# Mutating a nanobody against a DUF3592 domain protein

The target is a DUF3592 domain-containing protein from an Acidobacteriota bacterium, and the sequence used may represent just one domain of it. The binder was a 121-residue nanobody (VHH).

Target sequence: MQKSFFRRLVDKILRRNSEDEYRKWLLRYGRVVEGRVIDADDESLNTTTIYYCYHISNVRYESSQLLTPEQGLHRAKYFPGAAVSVRFDPRYPGRAVVE

Starting nanobody: QVQLVESGGGLVQAGGSLRLSCAASGFTFSSRNMWWYRQAPGKEREWVAAISKSGGLTWYADSVKGRFTISRDNAKNTVYLQMNSLKPEDTAVYYCNVAARGPSGYLDLYWGQGTQVTVSA

The predicted pose of the binder on its target:
């Protein structure tokens, strides 16, 4: 069963707000590790998703992130192979953001 | 298996031009962005240029803007780097690169063997 257009829009807005707050939390309280950009997709003008990896205690993690508007102004920094600072939740190390 | 083979390198005088090619196989070429990198002796590998999977968007390192042009031919599974107004500082081994999933299931970077470009003063 598909949700109505309005319900899908509301759900998207609420999920975005929660993700923004969790990003703020990770940027302030998350532990830092060096990661590396693996790939990037530009699906529309000024919209870039990066794919990256990082290692914690010899365990490899892969994640993805839509670049924030500020990060998008400097998207040349997020090319494949680039080193990036990754903030992760030590209780759930697969939950991370790129600074 | 992913394979990338660069060609077109050589010795050229400063101010000259070269066109590099990268032939790709082992993945769906038209679904992947492609990159060029270079590595000079004693230096880390540095990014040079990138092109979107459709070929509609391109990006360049500041050191090569206006001199280098990346392009692709999805029918030939090939990405190109046209290098004009070459300088001695462009001397390096040039690599193309793609992200793809290997046997382990992880998304990883794959590199060609590289092609040497030498620019004499």
């Amino acid at each position: 069963m598909q949700k109505s257009f309005f319900r899908r829009l509301v759900d998207k807005i609420l999920r975005r707000n929660s993700e923004d707050e969790y990003r703020k939390w990770l940027l302030r309280y998350g532990r830092v590790v060096e990661g590396r950009v693996i790939d990037a997709d530009d699906e529309s003008l000024n919209t870039t998703t990066i794919y990256y990896c990082y290692h914690i205690s010899n365990v490899r993690y892969e994640s993805s992130q839509l670049l924030t508007p500020e990060q998008g102004l400097h998207r040349a920094k997020y090319f494949p192979g680039a080193a990036v600072s990754v903030r992760f939740d030590p209780r759930y190390p697969g939950r991370a953001v790129v600074e | 298996q992913v394979q990338l083979v660069e060609s077109g390198g050589g010795l050229v005088q400063a101010g000259g031009s070269l066109r590099l090619s990268c032939a790709a196989s082992g993945f769906t070429f038209s679904s992947r962005n492609m990159w060029w990198y270079r590595q000079a002796p004693g230096k880390e590998r540095e990014w040079v240029a990138a092109i979107s999977k459709s070929g509609g968007l391109t990006w360049y390192a500041d050191s090569v803007k206006g001199r280098f042009t990346i392009s692709r031919d999805n029918a030939k599974n090939t990405v190109y780097l046209q290098m004009n107004s070459l300088k001695p500082e462009d001397t390096a081994v040039y690599y193309c690169n793609v992200a793809a999933r290997g046997p382990s299931g992880y998304l990883d970077l794959y590199w060609g063997q590289g092609t040497q470009v030498t620019v004499s003063a």

The site centered on an acidic strand of the target running from Ile38 to Ser44. Around it lay the strand residues Tyr51, Arg60 and Glu62, the helical residues Arg75 and Ala76, and the loop residues Leu45, Phe79 and Pro80. Numbering is sequential along each chain and follows no antibody scheme.

Nothing was tested at the bench: all structures and effects on binding came from a model. Every mutation was in the nanobody, and each mutant was built on and compared with the reference, meaning the best design up to that point.

## 1. Arg101Leu/Tyr106Ile

This CDR3 pair was predicted to be strongly deleterious. In the starting design, Arg101 formed a salt bridge with target Glu62 and Tyr106 lay against target Arg60. With both replaced by aliphatic residues, no reliable binding pose emerged. Losing the charge, the ring or both could have been responsible.

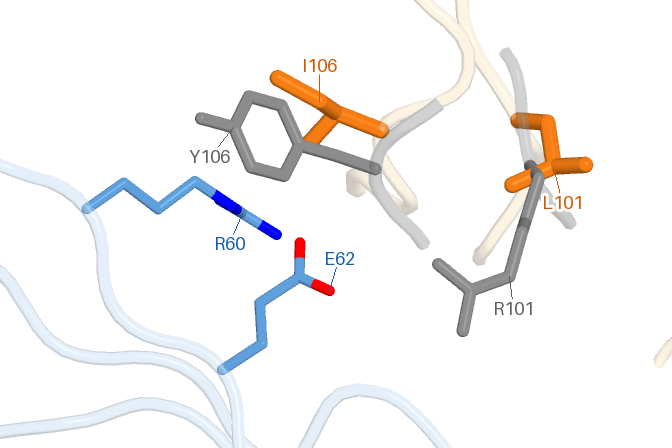
Arg101Leu/Tyr106Ile beside target Arg60 and Glu62, with old side chains in gray, new ones in orange and target residues in blue. These views use one predicted model apiece and draw its polar contacts as dashes; some don't hold up in repeat predictions, and the text doesn't count them.

## 2. Trp35Leu

Trp35Leu was predicted to weaken binding. The CDR1 tryptophan had rested on target Pro80, and the leucine mutant could not be placed with confidence. Proline stacks well against aromatic rings, and a smaller, branched side chain probably could not replace that broad surface.

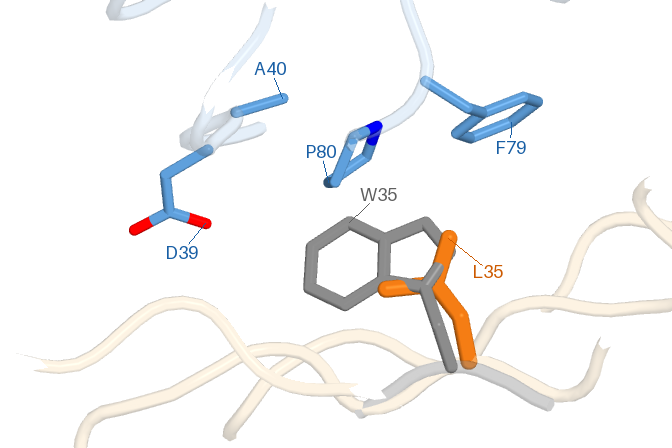
Trp35Leu with target Asp39, Ala40, Phe79 and Pro80.

## 3. Arg101Glu

Predicted binding was sharply reduced by Arg101Glu. This charge reversal removed the salt bridge to target Glu62 and left the pose uncertain. An acid facing another acid would be expected to repel it, and this time no second mutation shared the blame.

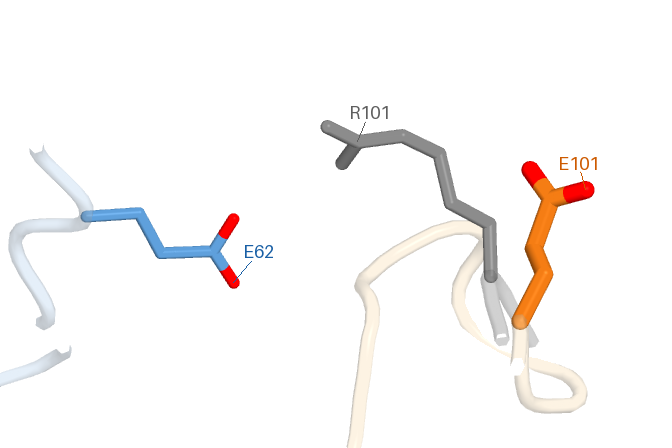
Arg101Glu with target Glu62.

## 4. Leu57Ile

The CDR2 mutant Leu57Ile was a better predicted binder and became the reference. Leucine had packed against target Asp42, whereas isoleucine only grazed the stretch from Asp42 to Leu45. Framework Tyr37 also lost its packing on target Phe79. These contacts did not explain the gain.

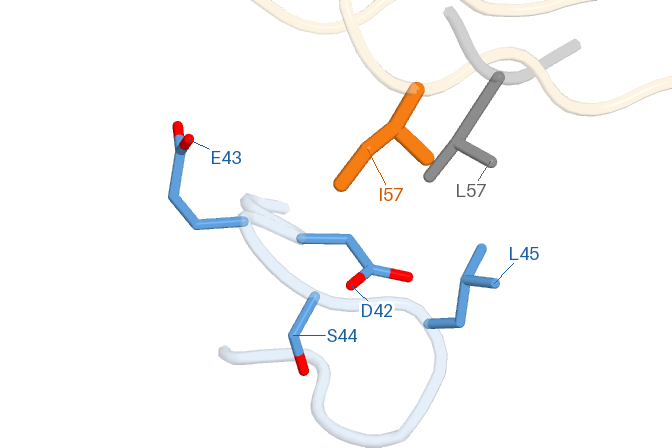
Leu57Ile with target Asp42, Glu43, Ser44 and Leu45.

## 5. Asn33Met/Asp108Glu

Asn33Met/Asp108Glu ranked lower than the reference. In CDR1, Asn33 had hydrogen-bonded to target Asp41 and the backbone of Ala40, while methionine merely packed on Ala40. In CDR3, Asp108 had paired with target Arg60, but the longer glutamate found no stable partner. Nanobody Lys53 gained a salt bridge to target Asp41, apparently too little to offset the losses at the two mutated positions.

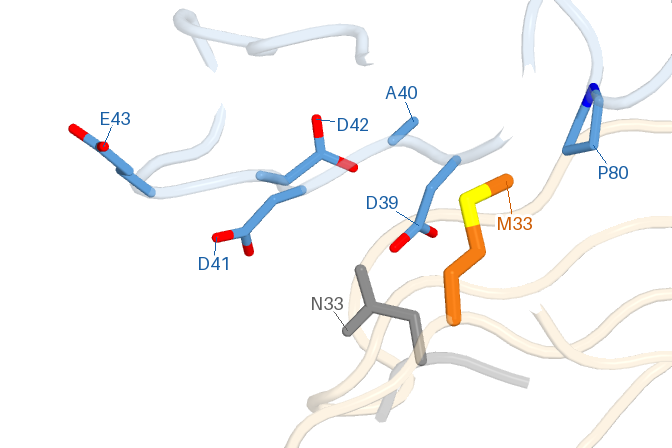
Asn33Met with target Asp39 through Glu43 and Pro80.

## 6. Asn97Lys/Leu107Met

Together, these CDR3 mutations were predicted to weaken binding greatly. Asn97 had only brushed target Pro80. Leu107 had packed against target Ile38 and Tyr51, with its backbone hydrogen-bonded to target Arg60 and Glu62. The mutant had no dependable pose. A charge next to the proline or a more flexible side chain at 107 might have been at fault, but the two were not separated.

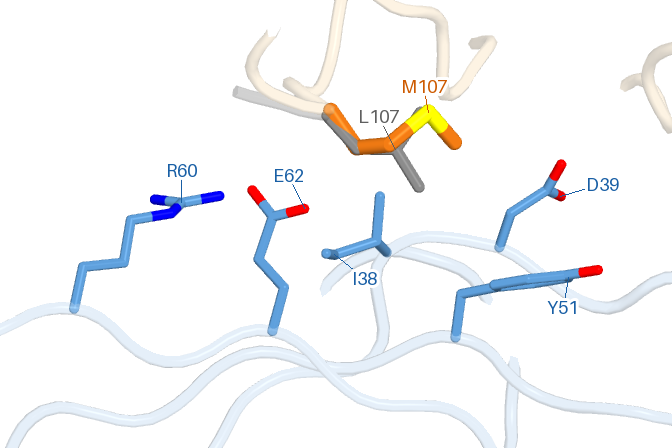
Leu107Met with target Ile38, Asp39, Tyr51, Arg60 and Glu62.

## 7. Lys53Arg/Arg101Asn

This double mutant was a much poorer predicted binder. Lys53, in CDR2, had made only marginal contact with target Asp41, whereas Arg101 had held the salt bridge to target Glu62. No convincing complex was obtained. Since arginine preserved the charge at 53, the loss of charge at 101 was the likelier cause.

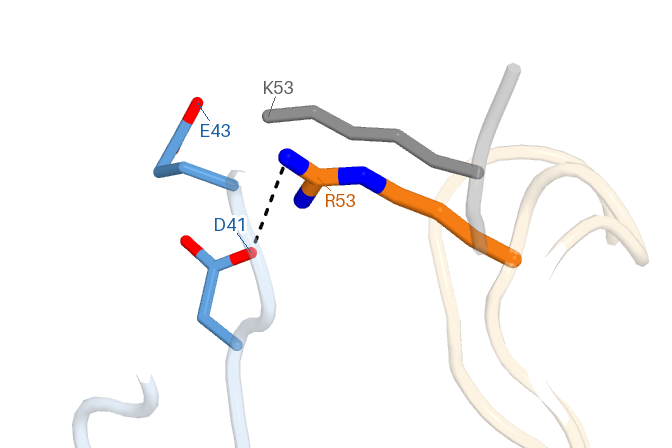
Lys53Arg with target Asp41 and Glu43.

## 8. Lys53Arg

On its own, Lys53Arg was predicted to be neutral and was not kept. Arginine turned the marginal contact with target Asp41 into a salt bridge, but exposed ion pairs often gain little over their interactions with water. The result pointed to Arg101Asn as the damaging mutation in mutant 7.

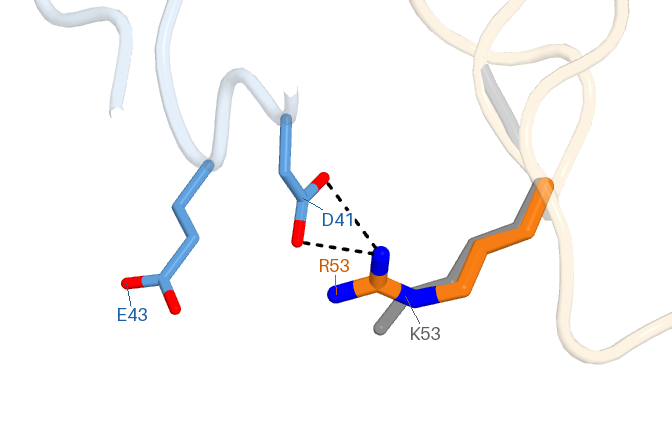
Lys53Arg alone, with target Asp41 and Glu43.

## 9. Arg32Lys

Predicted binding was improved by Arg32Lys, which was carried forward alongside Ile57. Although CDR1 Arg32 had paired with target Asp39 in the starting design, it hardly reached that residue in the reference. Lysine restored the salt bridge.

Nanobody Asn33 also switched its hydrogen bond from target Asp41 to Asp42, Lys53 paired with target Asp41, and Ala50 packed on target Phe79. The shorter cation may have let the loops settle better along the acidic strand.

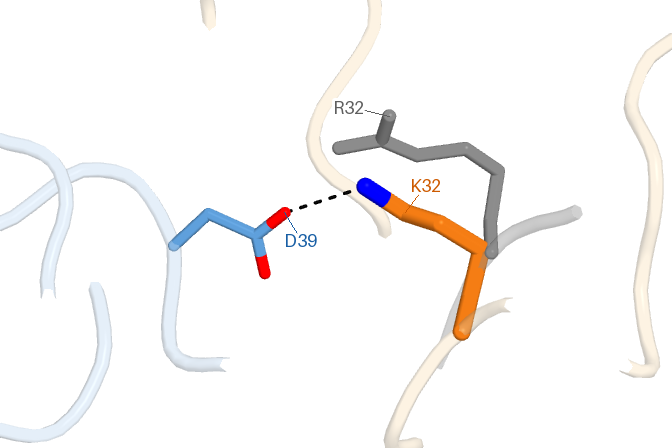
Arg32Lys with target Asp39.

## 10. Asn97Tyr/Tyr106Phe

Asn97Tyr/Tyr106Phe ranked higher, and both mutations joined the reference. Where Asn97 had just touched target Pro80, tyrosine packed against it and hydrogen-bonded to the backbone of target Ile38. Phe106 lay against target Glu62, whereas Tyr106 had lain against Arg60.

Nearby packing rearranged too: nanobody Tyr37 gained contact with target Pro80, and Trp59 moved from target Phe79 to Ala76. The new interactions of Tyr97 offered a plausible explanation, though neither mutation was tested alone.

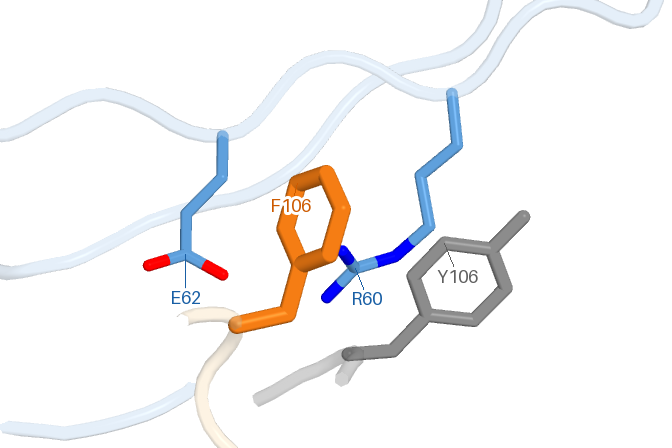
Tyr106Phe with target Arg60 and Glu62.

## 11. Tyr97Ile

Tyr97Ile was predicted to be deleterious. Isoleucine still packed on target Pro80 but could not make the hydrogen bond to the Ile38 backbone, and nanobody Tyr37 lost its own packing on the proline. This suggested that greasy bulk was not enough here, and that tyrosine contributed through its reach, ring or hydroxyl.

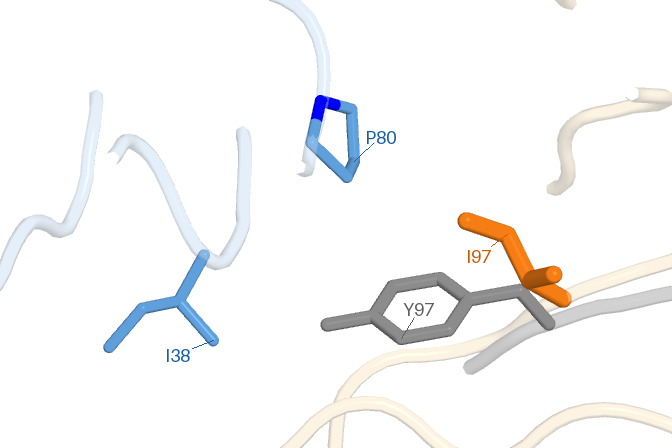
Tyr97Ile with target Ile38 and Pro80.

## 12. Leu107Gly

With Leu107Gly, predicted binding was severely reduced. Leucine had packed against target Ile38, Tyr51 and Glu62 and made a backbone hydrogen bond to Glu62. The glycine mutant had no trustworthy pose. Removing the side chain presumably uncovered a hydrophobic patch and loosened the CDR3 backbone as well.

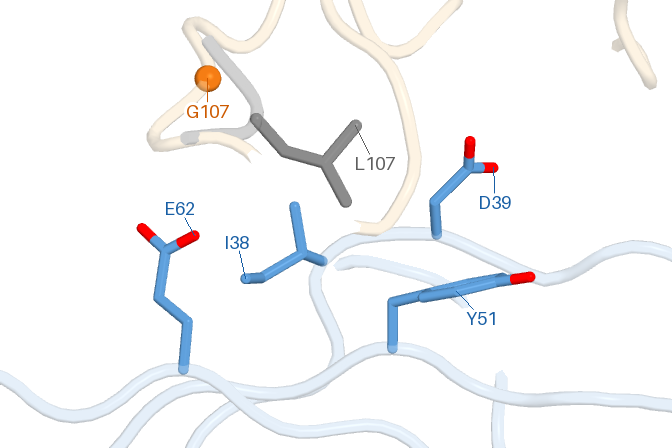
Leu107Gly with target Ile38, Asp39, Tyr51 and Glu62.

## 13. Arg101Asp

Arg101Asp was a poorer predicted binder than the reference. The salt bridge to target Glu62 disappeared, and aspartate made no lasting contact with the target. Leucine, glutamate, asparagine and aspartate at 101 had now all appeared in lower-ranked mutants, consistent with a preference for positive charge.

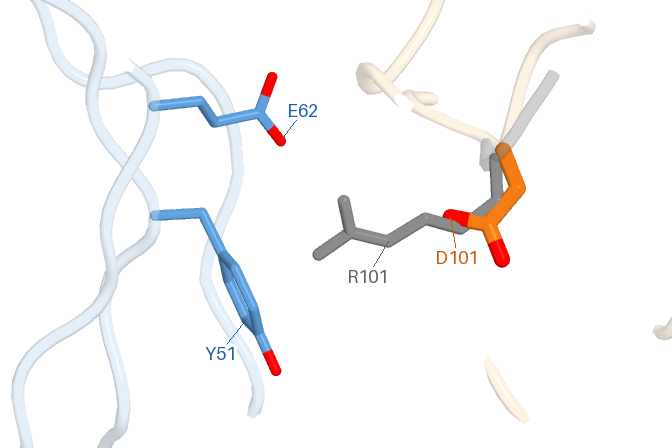
Arg101Asp with target Tyr51 and Glu62.

## 14. Ile57Val/Phe106Asp

This combination ranked far lower. In the current reference, Ile57 packed against target Ser44 and Leu45, and the shorter valine lost that contact. Asp106 formed a salt bridge with target Arg60, but it also put a negative charge near target Glu62, where phenylalanine had packed. Lost packing and repulsion could each have outweighed the new ion pair.

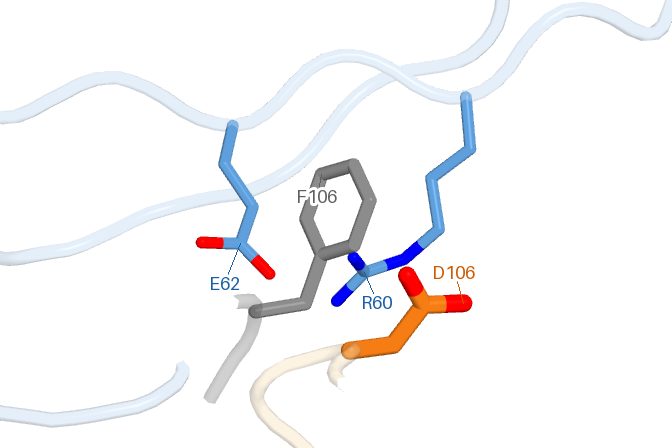
Phe106Asp with target Arg60 and Glu62.

## 15. Trp35Lys/Trp59Arg

Trp35Lys/Trp59Arg was predicted to weaken binding. Trp35 had covered target Asp39, Ala40 and Pro80, and Trp59 in CDR2 had covered target Asp42, Arg75 and Ala76. Lys35 formed salt bridges with target Asp39 and Asp41 and a hydrogen bond to the Ala40 backbone, while Arg59 paired with target Asp42.

However, the nanobody shifted, breaking the Lys32 salt bridge and both existing hydrogen bonds of Asn33, which bonded to target Asp41 instead. The added charge pairs apparently did not repay these losses and the missing aromatic surfaces.

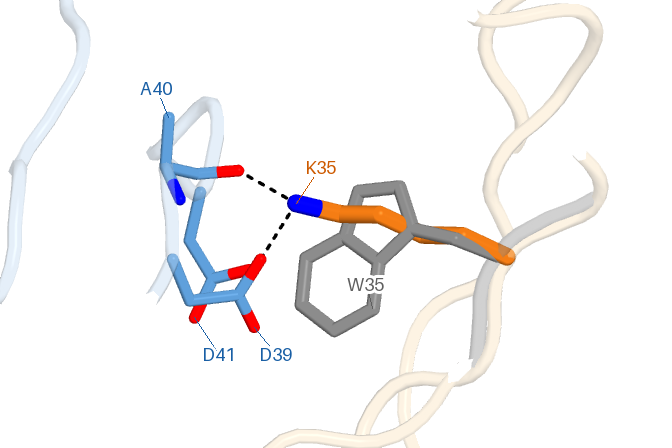
Trp35Lys with target Asp39, Ala40 and Asp41, with the old binder overlaid on the new pose.

## 16. Trp35Lys

By itself, Trp35Lys was predicted to be strongly deleterious. Lysine again traded the tryptophan's packing for bonds to target Asp39, Ala40 and Asp41. The pose again moved, and nanobody Lys32 and Asn33 lost their partners. Arg59 therefore seemed to have softened the damage in mutant 15. Along with Trp35Leu, this argued that the large ring helped seat CDR1.

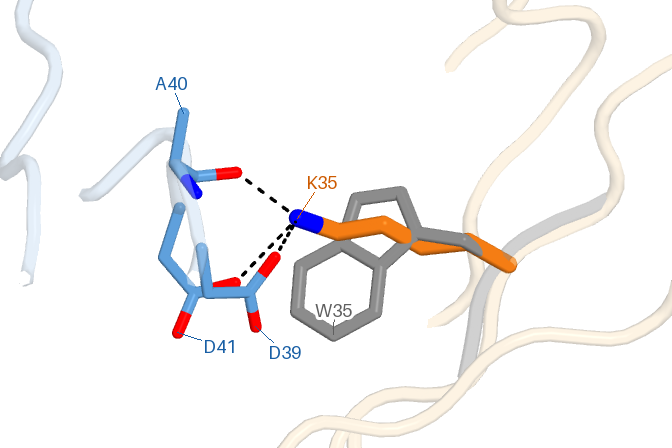
Trp35Lys alone, with target Asp39, Ala40 and Asp41 and the old binder superposed on the new pose.

## 17. Leu109Ser

Predicted binding was essentially unchanged by Leu109Ser, so the reference stayed. This CDR3 leucine had packed on target Ile38, which serine scarcely touched. The contact seemed dispensable, perhaps because nanobody Leu107 also covered Ile38, or because Phe106 and the Leu107 backbone picked up contacts with target Arg60.

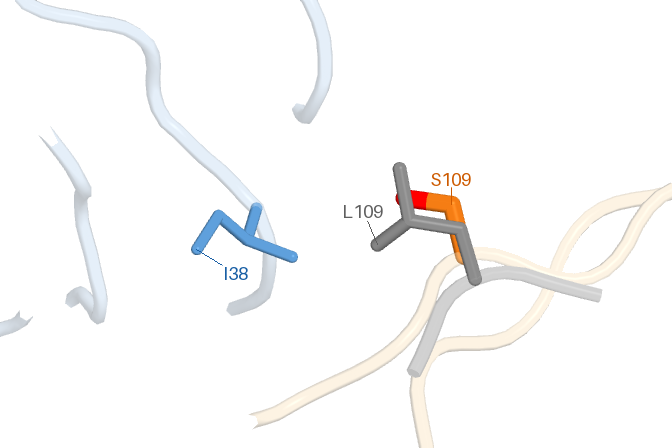
Leu109Ser with target Ile38.

## 18. Leu107Tyr

Leu107Tyr ranked about level with the reference and was not adopted. Tyrosine kept the packing on target Ile38, Tyr51 and Glu62, and the backbone hydrogen bond survived, so the patch appeared to accept a larger residue.

The Arg101 salt bridge and the Leu109 packing were lost, while Trp35 gained a hydrogen bond to target Asp39 and Phe106 met target Arg60. The Arg101 pairing was thus not indispensable in every model, at least while the arginine itself remained.

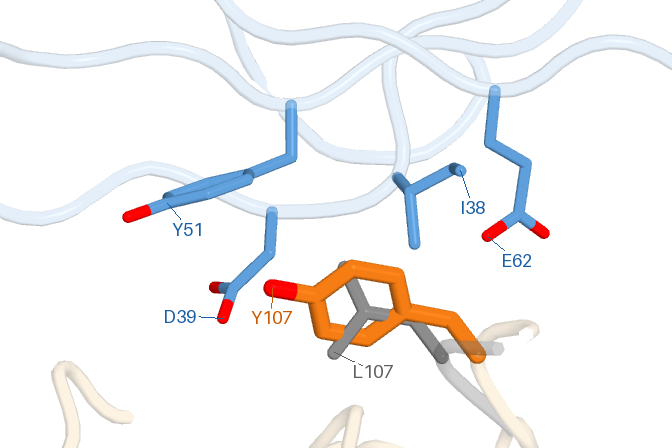
Leu107Tyr with target Ile38, Asp39, Tyr51 and Glu62.

## 19. Ile57Thr

Ile57Thr was predicted to weaken binding substantially. Threonine, like valine before it, failed to maintain contact with target Ser44 and Leu45. Nanobody Lys53 also lost a salt bridge to target Glu43. Because threonine and valine share isoleucine's β-branching, branching alone seemed insufficient, and nonpolar reach probably mattered.

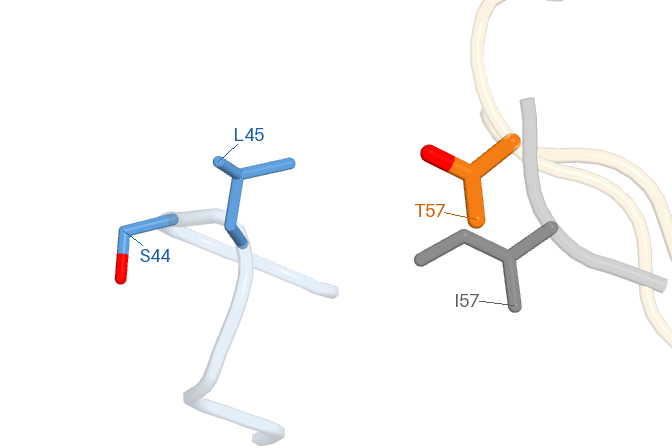
Ile57Thr with target Ser44 and Leu45.

## The final design

The best design was mutant 10, carrying Arg32Lys/Leu57Ile/Asn97Tyr/Tyr106Phe. It was a far better predicted binder than the starting nanobody, and its interface was modelled with confidence.

Final sequence: QVQLVESGGGLVQAGGSLRLSCAASGFTFSSKNMWWYRQAPGKEREWVAAISKSGGITWYADSVKGRFTISRDNAKNTVYLQMNSLKPEDTAVYYCYVAARGPSGFLDLYWGQGTQVTVSA

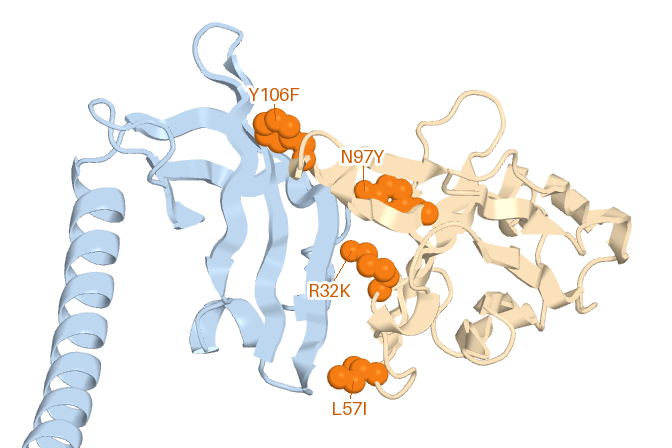
The final complex, with the target in pale blue, the nanobody in pale orange and the side chains that differ from the start as orange spheres.

## What the predictions favored at this site

The predictions favored positive and polar side chains facing the target's acids. These were Lys32 opposite Asp39, lysine or arginine at 53 opposite Asp41, and Arg101 opposite Glu62. Nanobody Asn33 added hydrogen bonds to target Ala40 and Asp42, though it was never varied alone.

Large side chains carried the packing. Target Pro80 was best served by nanobody Trp35 and Tyr97, the latter also bonding to the Ile38 backbone. Position 107 suited leucine or tyrosine over target Ile38 and Tyr51, and position 57 suited isoleucine against target Ser44 and Leu45. Nanobody Tyr37, Trp47, Trp59 and Phe106 supplied further aromatic contacts, while position 109 tolerated serine.

The changes to avoid, according to the predictions, were an acid or loss of charge at 101, glycine at 107, a short or polar residue at 57, and a non-aromatic replacement for Trp35 or Tyr97. An acid at 106 was also suspect. Even on this acidic surface, extra salt bridges did not make up for giving up the tryptophan at 35.